The target is an HTH hxlR-type domain-containing protein from Nocardioides.

Target sequence: MLLPSDPGRGVFHSRWDIEIIALGLMGECRFGDFQRRLGISRKVLSERLRQLVAEDFFERRLYQARPPRYEYRLTPKGKALRVAIAAMAAWVREWRPGLEDSWLIEPHE

Starting minibinder sequence: MSENERKALELLEKAEALVKESGSQLGKAILDRLRMPAKLSKTDKQWKHVRIAAKALVKVLEKTVAEQRARQ

Backbone model:
């Protein structure tokens, strides 16, 4: 969920990082799937994934040579955040039980 | 002040120091979310979840800092 009516809020692109980790924990690994689920621009998603790779939360792997295409896999360090993500989702549900937002994506299972 | 609140605040302070040392952008994003002041005070149950999340964040950031120091 986006916070209401703050013009400066849109410039904090790192806010998407938590949602990207959550999607990775749920098994998403393809750029297009992240983009579709998050509804953010290609430029923003590319920037966030590059930073997450630089911090060793994801690794980029070539999965198709023709044309070259990459997938993004959580590293063990990225997977270690599962506990933090699950706990944040739990307290948001308790705090706002009628409100769901995109940064709190429940695991499919 | 409850035990959950006290422990959570202690862990959040530790996480902040580790974010500053590591420069982790993801770590800062998580820290900011955990500190985001709801206009409402948190219940003890909510503090328990913050405590759990902050503990996991500290653990990941300690590994990050240790890896950075070993590379130097």
């Amino acid at each position: 969920m986006l916070l209401p009516s703050d013009p400066g809020r849109g410039v904090f692109h790192s806010r998407w990082d938590i949602e990207i980790i959550a999607l990775g924990l749920m098994g998403e690994c393809r750029f297009g799937d992240f983009q579709r689920r998050l509804g953010i621009s290609r430029k923003v998603l590319s920037e966030r994934l590059r930073q997450l790779v630089a911090e060793d939360f994801f690794e980029r792997r070539l999965y198709q040579a023709r044309p070259p295409r990459y997938e993004y896999r959580l590293t063990p360090k990225g997977k270690a955040l599962r506990v933090a993500i699950a706990a944040m989702a739990a307290w948001v549900r308790e705090w706002r039980p009628g409100l769901e937002d995109s940064w709190l994506i429940e695991p499919h299972e | 002040m409850s035990e959950n609140e006290r422990k959570a605040l202690e862990l959040l302070e530790k996480a902040e120091a580790l974010v500053k040392e590591s420069g982790s952008q993801l770590g800062k994003a998580i820290l900011d979310r955990l500190r985001m002041p709801a206009k409402l005070s948190k219940t003890d149950k909510q503090w328990k979840h913050v405590r759990i999340a902050a503990k996991a964040l500290v653990k990941v950031l300690e590994k990050t800092v240790a890896e950075q120091r070993a590379r130097q």

Every structure and every verdict on binding here comes from computation, not from experiment.

What does tyrosine in place of the binder's His49 do? It is predicted to be beneficial, and this candidate becomes the parent. Histidine, on the binder's third helix, packs only against target Trp91. Tyrosine keeps that contact and adds target Ala87 and Ala90, probably because its larger ring can lie across the surface these small side chains leave open.

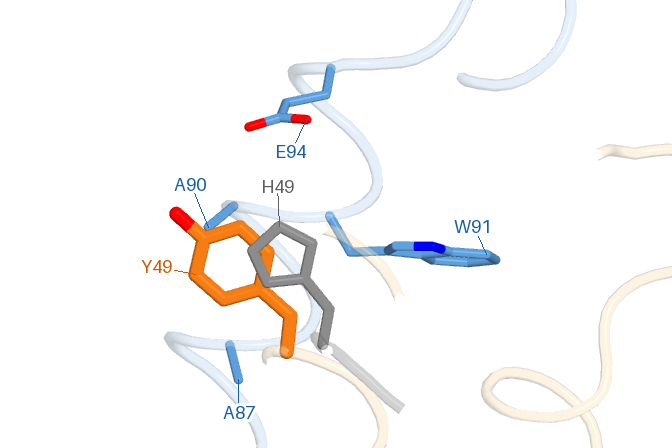
Tyrosine in place of binder His49 near target Ala87, Ala90, Trp91 and Glu94, with the old side chain gray, the new one orange and target residues blue. Each close-up shows one of several predicted models, with close polar atoms joined by dashes; the description keeps to bonds found in a majority of the models.

How does glutamate fare in place of Gln25, on the binder's second helix? The substitution is predicted to be neutral, so the parent stays. Both residues pack against target Gln51 and make a backbone hydrogen bond with target Glu55. Glutamate adds a salt bridge to target Arg48, but the cost of drawing charges out of water may cancel the gain.

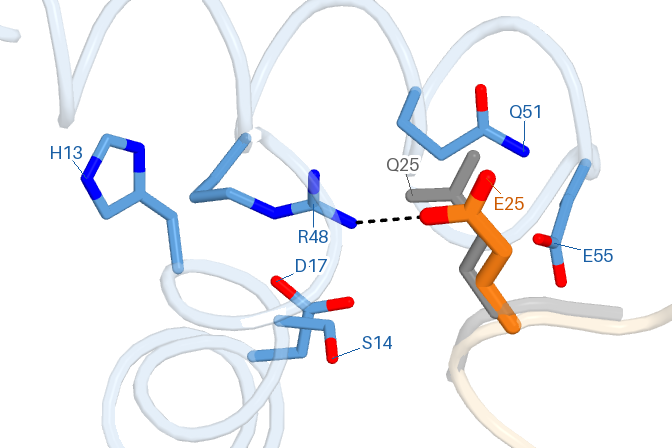
Glutamate in place of binder Gln25, with target Asp17, Arg48, Gln51 and Glu55.

What if the binder takes asparagine in place of Gln25, leucine in place of Ile30, phenylalanine in place of Ala53 and valine in place of Ala56? The candidate ranks far worse and is dropped. It cannot be placed reliably on the target, so its contacts are unknown. In the parent, Ile30 rests on target Ile18, Leu81 and Met88, and both alanines lie against target Ala84. Larger side chains might crowd that close approach, but no single substitution can be blamed.

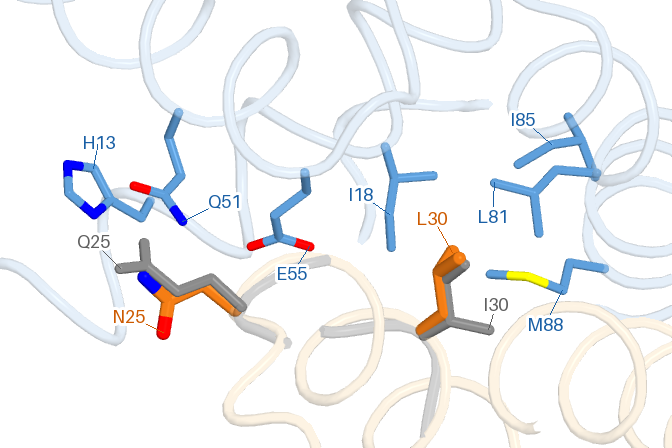
Asparagine and leucine in place of binder Gln25 and Ile30, laid onto the parent's pose near target Ile18, Gln51, Glu55, Leu81 and Met88.

What happens with methionine in place of Leu26, on the binder's second helix? The predicted effect is strongly deleterious, and leucine stays. Leucine sits among target Asp17, Ile21, Leu52, Phe57 and Leu81, a mostly hydrophobic pocket. Methionine reaches target Ile18 but loses Leu52, suggesting that the pocket prefers a compact, branched shape to a flexible chain.

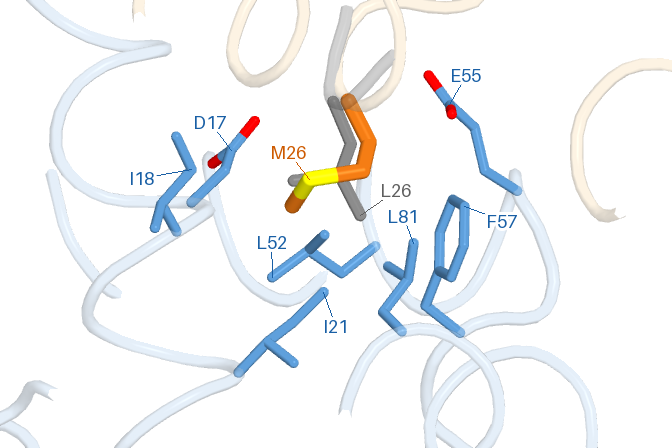
Methionine in place of binder Leu26, among target Asp17, Ile18, Ile21, Leu52, Phe57 and Leu81.

How does the third helix respond to glutamine in place of Lys45 and tryptophan in place of Val60? This candidate ranks far worse, with no dependable binding arrangement, and is set aside. The parent's Lys45 forms a salt bridge with target Glu94, while its Val60 nestles among target Phe57, Lys77, Ala80 and Leu81. Tryptophan may be too large for that space, though its effect cannot be separated from the loss of the charge.

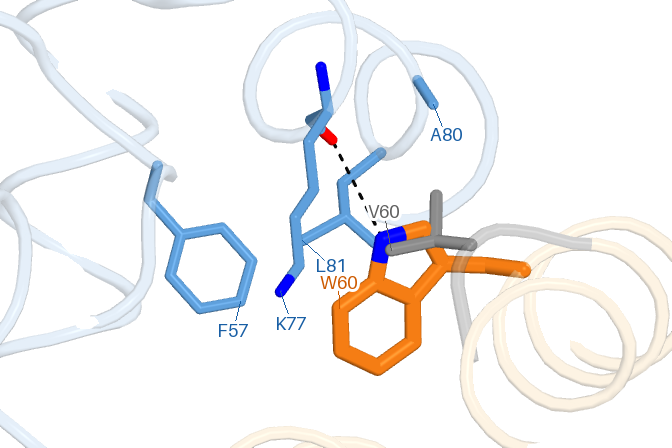
Tryptophan in place of binder Val60, with target Phe57, Lys77, Ala80 and Leu81.

What comes of alanine in place of the binder's Ser24, phenylalanine in place of Leu26, asparagine in place of Leu40 and aspartate in place of Ser41? Together they are predicted to be highly deleterious, and the parent is kept. Where this candidate would sit is uncertain. Alanine cannot reproduce the serine hydroxyl's hydrogen bond to target Glu55, phenylalanine enlarges the side chain facing the pocket, and asparagine replaces a hydrophobic partner of target Trp95. Any of these could contribute, while binder Ser41 only grazes Trp95 to begin with.

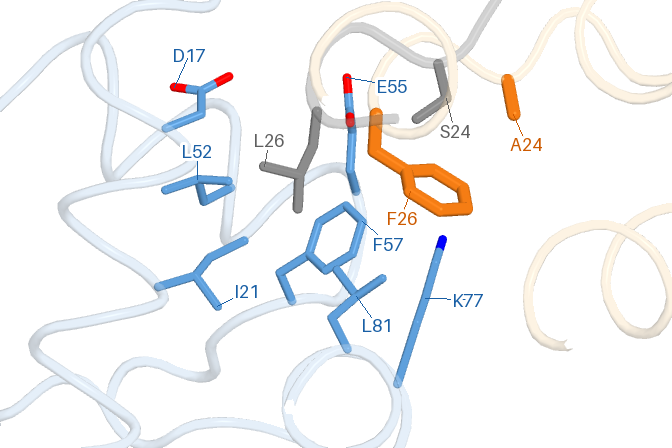
Phenylalanine and alanine in place of binder Leu26 and Ser24, near target Ile21, Leu52, Glu55, Phe57 and Leu81.

What about leucine in place of Ile52 with tryptophan in place of Ala56, both on the binder's third helix? The pair ranks far worse and is rejected, with no trustworthy model of the complex. In the parent, Ile52 packs against target Ala87, and Ala56 against target Val83 and Ala84. Wedging tryptophan between such close helices seems the likelier problem, although neither substitution is tested alone.

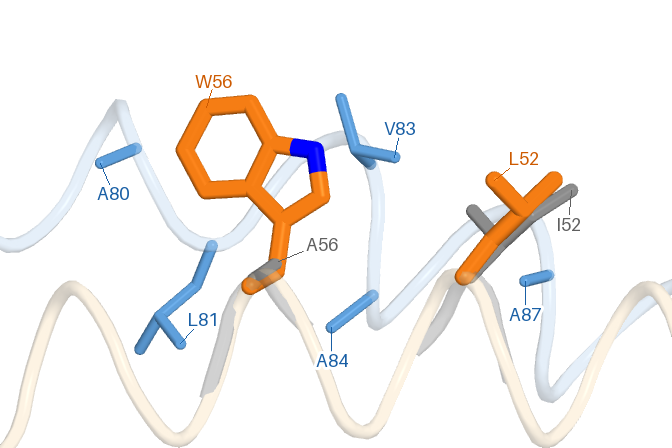
Tryptophan and leucine in place of binder Ala56 and Ile52, laid onto the parent's pose beside target Val83, Ala84 and Ala87.

What follows from threonine in place of the binder's Ala29 and serine in place of Ala56? The pair is predicted to be strongly beneficial and gives the new parent. Threonine keeps alanine's contact with target Ile18 but loses target Ser14. Serine still fits against target Val83 and Ala84, and its hydroxyl adds a hydrogen bond to the Ala84 backbone with little extra bulk.

Farther away, binder Leu40 gains packing and Ser41 a hydrogen bond with target Trp91. Binder Arg33, Gln46 and Tyr49 lose touch with target Trp103, Trp91 and Ala87, respectively. The binder seems to settle differently, and the credit belongs to the pair.

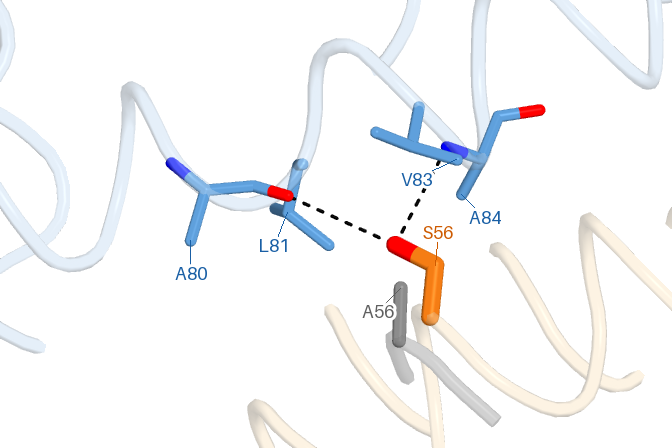
Serine in place of binder Ala56, with target Ala80, Leu81, Val83 and Ala84.

What is the effect of tryptophan in place of Ile30, on the binder's second helix? It ranks far worse, so isoleucine remains. Tryptophan keeps target Ile18 and Leu81 but trades Met88 for Ala84 and Ile85. Meanwhile, binder Leu26 loses target Leu81, and binder Ser56 loses its hydrogen bond to the target backbone. The large ring appears to make room for itself at its neighbors' expense.

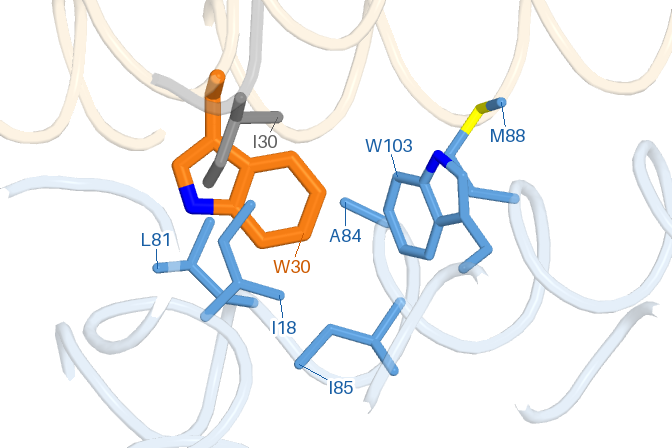
Tryptophan in place of binder Ile30, among target Ile18, Leu81, Ala84, Ile85 and Met88.

What does glutamate in place of the binder's Lys45 bring? The predicted effect is neutral, and the parent is unchanged. Lysine's packing and salt bridge with target Glu94 give way to two negative charges close together. Those contacts would suggest a penalty, so this charge pair probably contributes little, perhaps because water screens it.

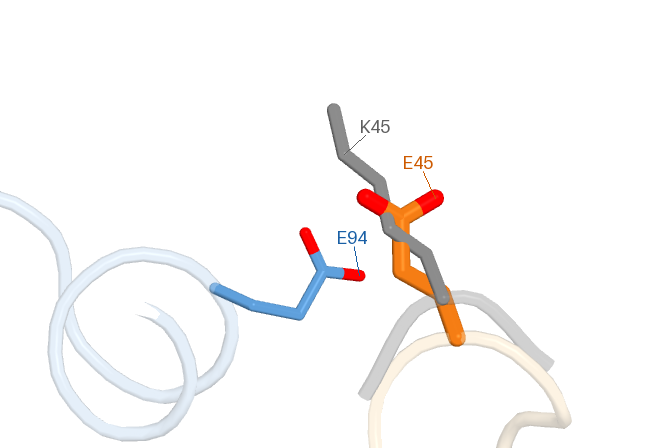
Glutamate in place of binder Lys45, beside target Glu94.

How does phenylalanine in place of the binder's Leu26 perform by itself? It is predicted to be sharply deleterious and is discarded. The ring retains target Asp17, Leu52 and Phe57 but loses Ile21 and Leu81. Binder Thr29 picks up target Ser14, yet binder Gln25 leaves target Gln51 and binder Arg33 loses a hydrogen bond to the backbone of target Arg15. As with methionine, hydrophobicity seems insufficient without leucine's shape.

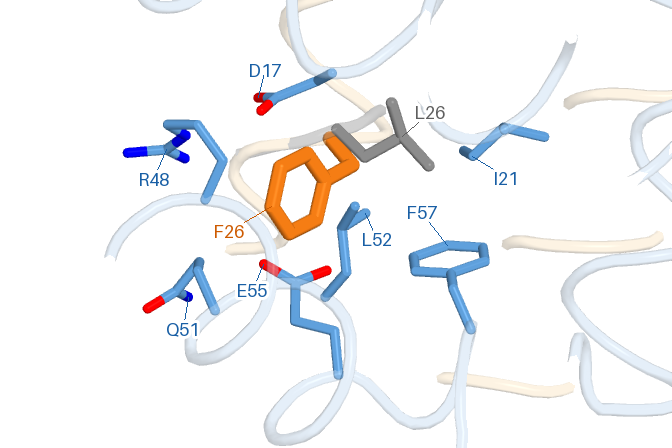
Phenylalanine in place of binder Leu26, with target Asp17, Ile21, Leu52 and Phe57.

What happens with arginine in place of both Lys45 and Gln46 on the binder? The candidate ranks worse and is not carried forward. Arg45 preserves lysine's packing and salt bridge with target Glu94, while Arg46 packs on target Trp91 where glutamine met Glu94. Binder Pro37 and Ser41 both lose their contacts with Trp91, so the newcomer may be disturbing that ring's existing partners.

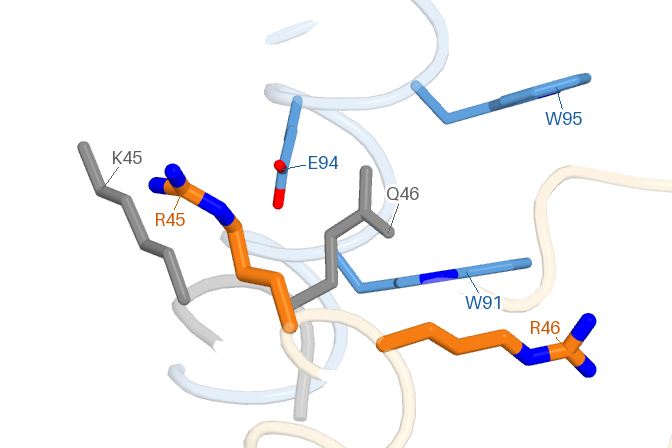
Arginines in place of binder Lys45 and Gln46, near target Trp91, Glu94 and Trp95.

And methionine in place of the binder's Gln46? This is predicted to be deleterious, so glutamine is retained. Methionine leaves target Glu94 for target Trp91 and Trp95, while binder Leu40 loses its packing on Trp91 and binder Ser41 its hydrogen bond. That bond disappears with both replacements at position 46, suggesting that the new contacts cost more than they offer.

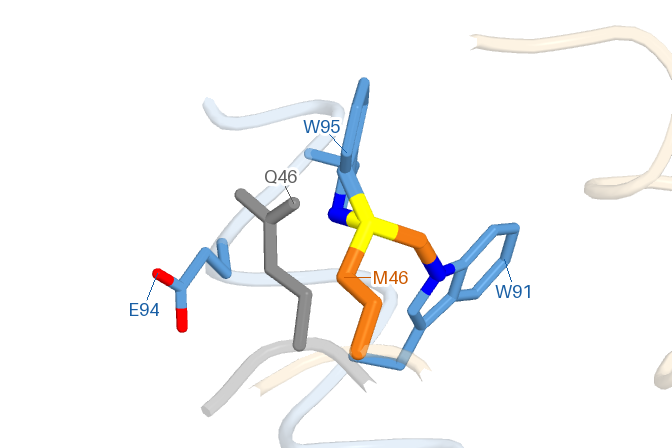
Methionine in place of binder Gln46, with target Trp91, Glu94 and Trp95.

What does phenylalanine do in place of Leu40, on the binder's second helix? It ranks about level with the parent, which is kept. Leucine packs against target Trp91 and Trp95, whereas phenylalanine only brushes them. An aromatic ring near tryptophans evidently does not guarantee a closer fit.

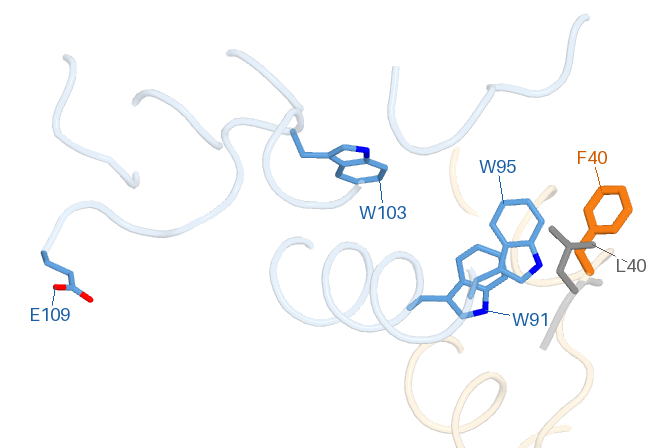
Phenylalanine in place of binder Leu40, near target Trp91, Trp95 and Trp103.

What if the binder carries arginine in place of Glu16, phenylalanine in place of both Pro37 and Leu40, and alanine in place of Thr64? The combination ranks better and becomes the parent. Proline touches only target Trp91, but Phe37 spans target Met88, Trp91 and Val92. Phe40 now packs on target Trp91 and Trp95 and adds Leu3, and binder Gln46 regains Trp91.

Position 16 makes no lasting target contact either way, and Ala64 gives up a hydrogen bond to target Lys77. Binder Leu26 also loses target Leu81, and binder Val60 loses target Phe57 and Lys77. Broader hydrophobic packing plausibly outweighs these losses. Since Phe40 alone is predicted to be neutral, it appears to need at least one of the other substitutions to be of any help.

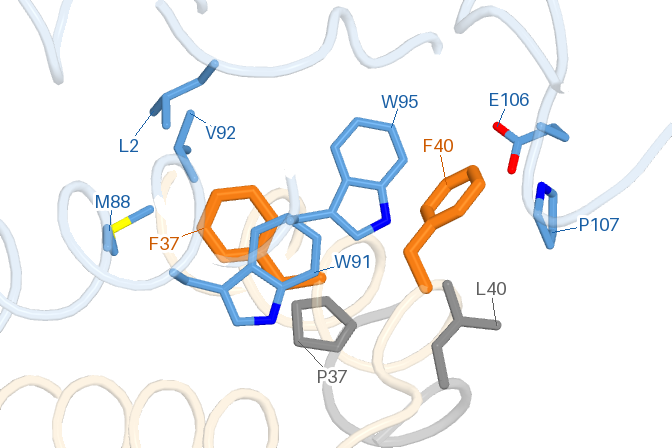
Phenylalanines in place of binder Leu40 and Pro37, with target Met88, Trp91, Val92 and Trp95.

What is the result of glutamate in place of the binder's Asp32 and tyrosine in place of Leu34? A large deleterious effect is predicted, and the parent stands. Neither acidic residue has a stable contact with the target, and tyrosine packs on target Met88 just as leucine does. The contacts do not explain the drop.

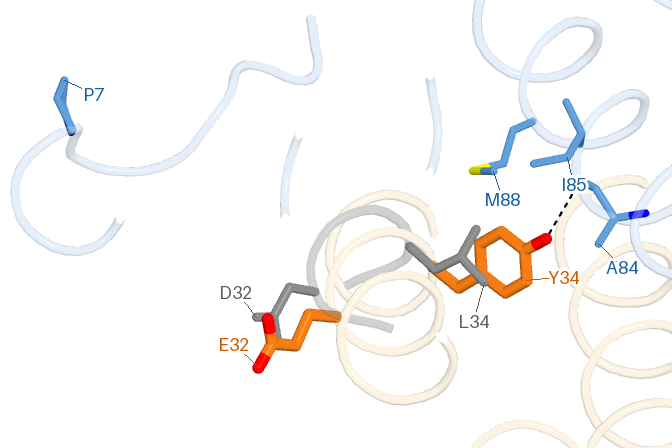
Tyrosine and glutamate in place of binder Leu34 and Asp32, near target Pro7, Ala84, Ile85 and Met88.

The best design overall carries Arg16, Thr29, Phe37, Phe40, Tyr49, Ser56 and Ala64. It ranks far better than the starting design, and its interface is predicted with confidence.

Final sequence: MSENERKALELLEKARALVKESGSQLGKTILDRLRMFAKFSKTDKQWKYVRIAAKSLVKVLEKAVAEQRARQ

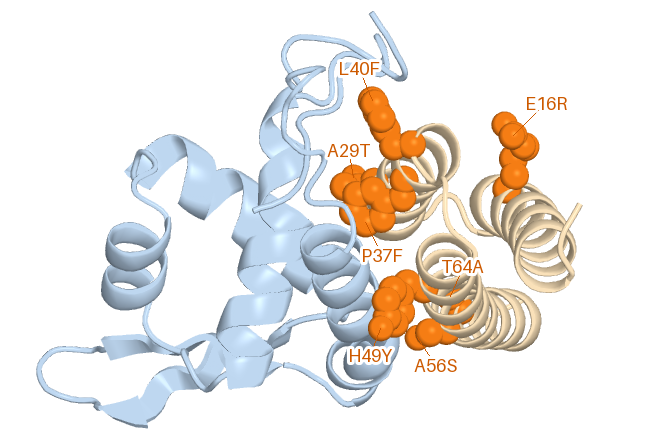
The final complex, with the target pale blue, the binder pale orange and side chains that differ from the start as orange spheres.

Against this target, the predictions favor two binder helices with closely fitted, mostly hydrophobic side chains. Binder position 26 needs leucine for the pocket formed by target Ile21, Leu52 and Phe57, and position 30 does best with isoleucine against target Ile18, Leu81 and Met88. Facing target Ala80 to Ala84, the predictions favor small binder residues: Ala53, Val60 and Ser56, which can bond to the target backbone and succeeds alongside Thr29.

Larger rings belong around target Trp91, where binder Tyr49 helps on its own and Phe37 and Phe40 are part of a favorable combination. Glutamine at binder position 46 leaves Ser41's hydrogen bond to that tryptophan intact. Salt bridges from binder positions 25 and 45 make little predicted difference.

Avoid methionine or phenylalanine at binder position 26, tryptophan at 30 and methionine at 46. Bulk at 53, 56 or 60, arginine at 46 and tyrosine at 34 also warrant caution, although each ranks poorly only in combination with other substitutions and is never tested alone.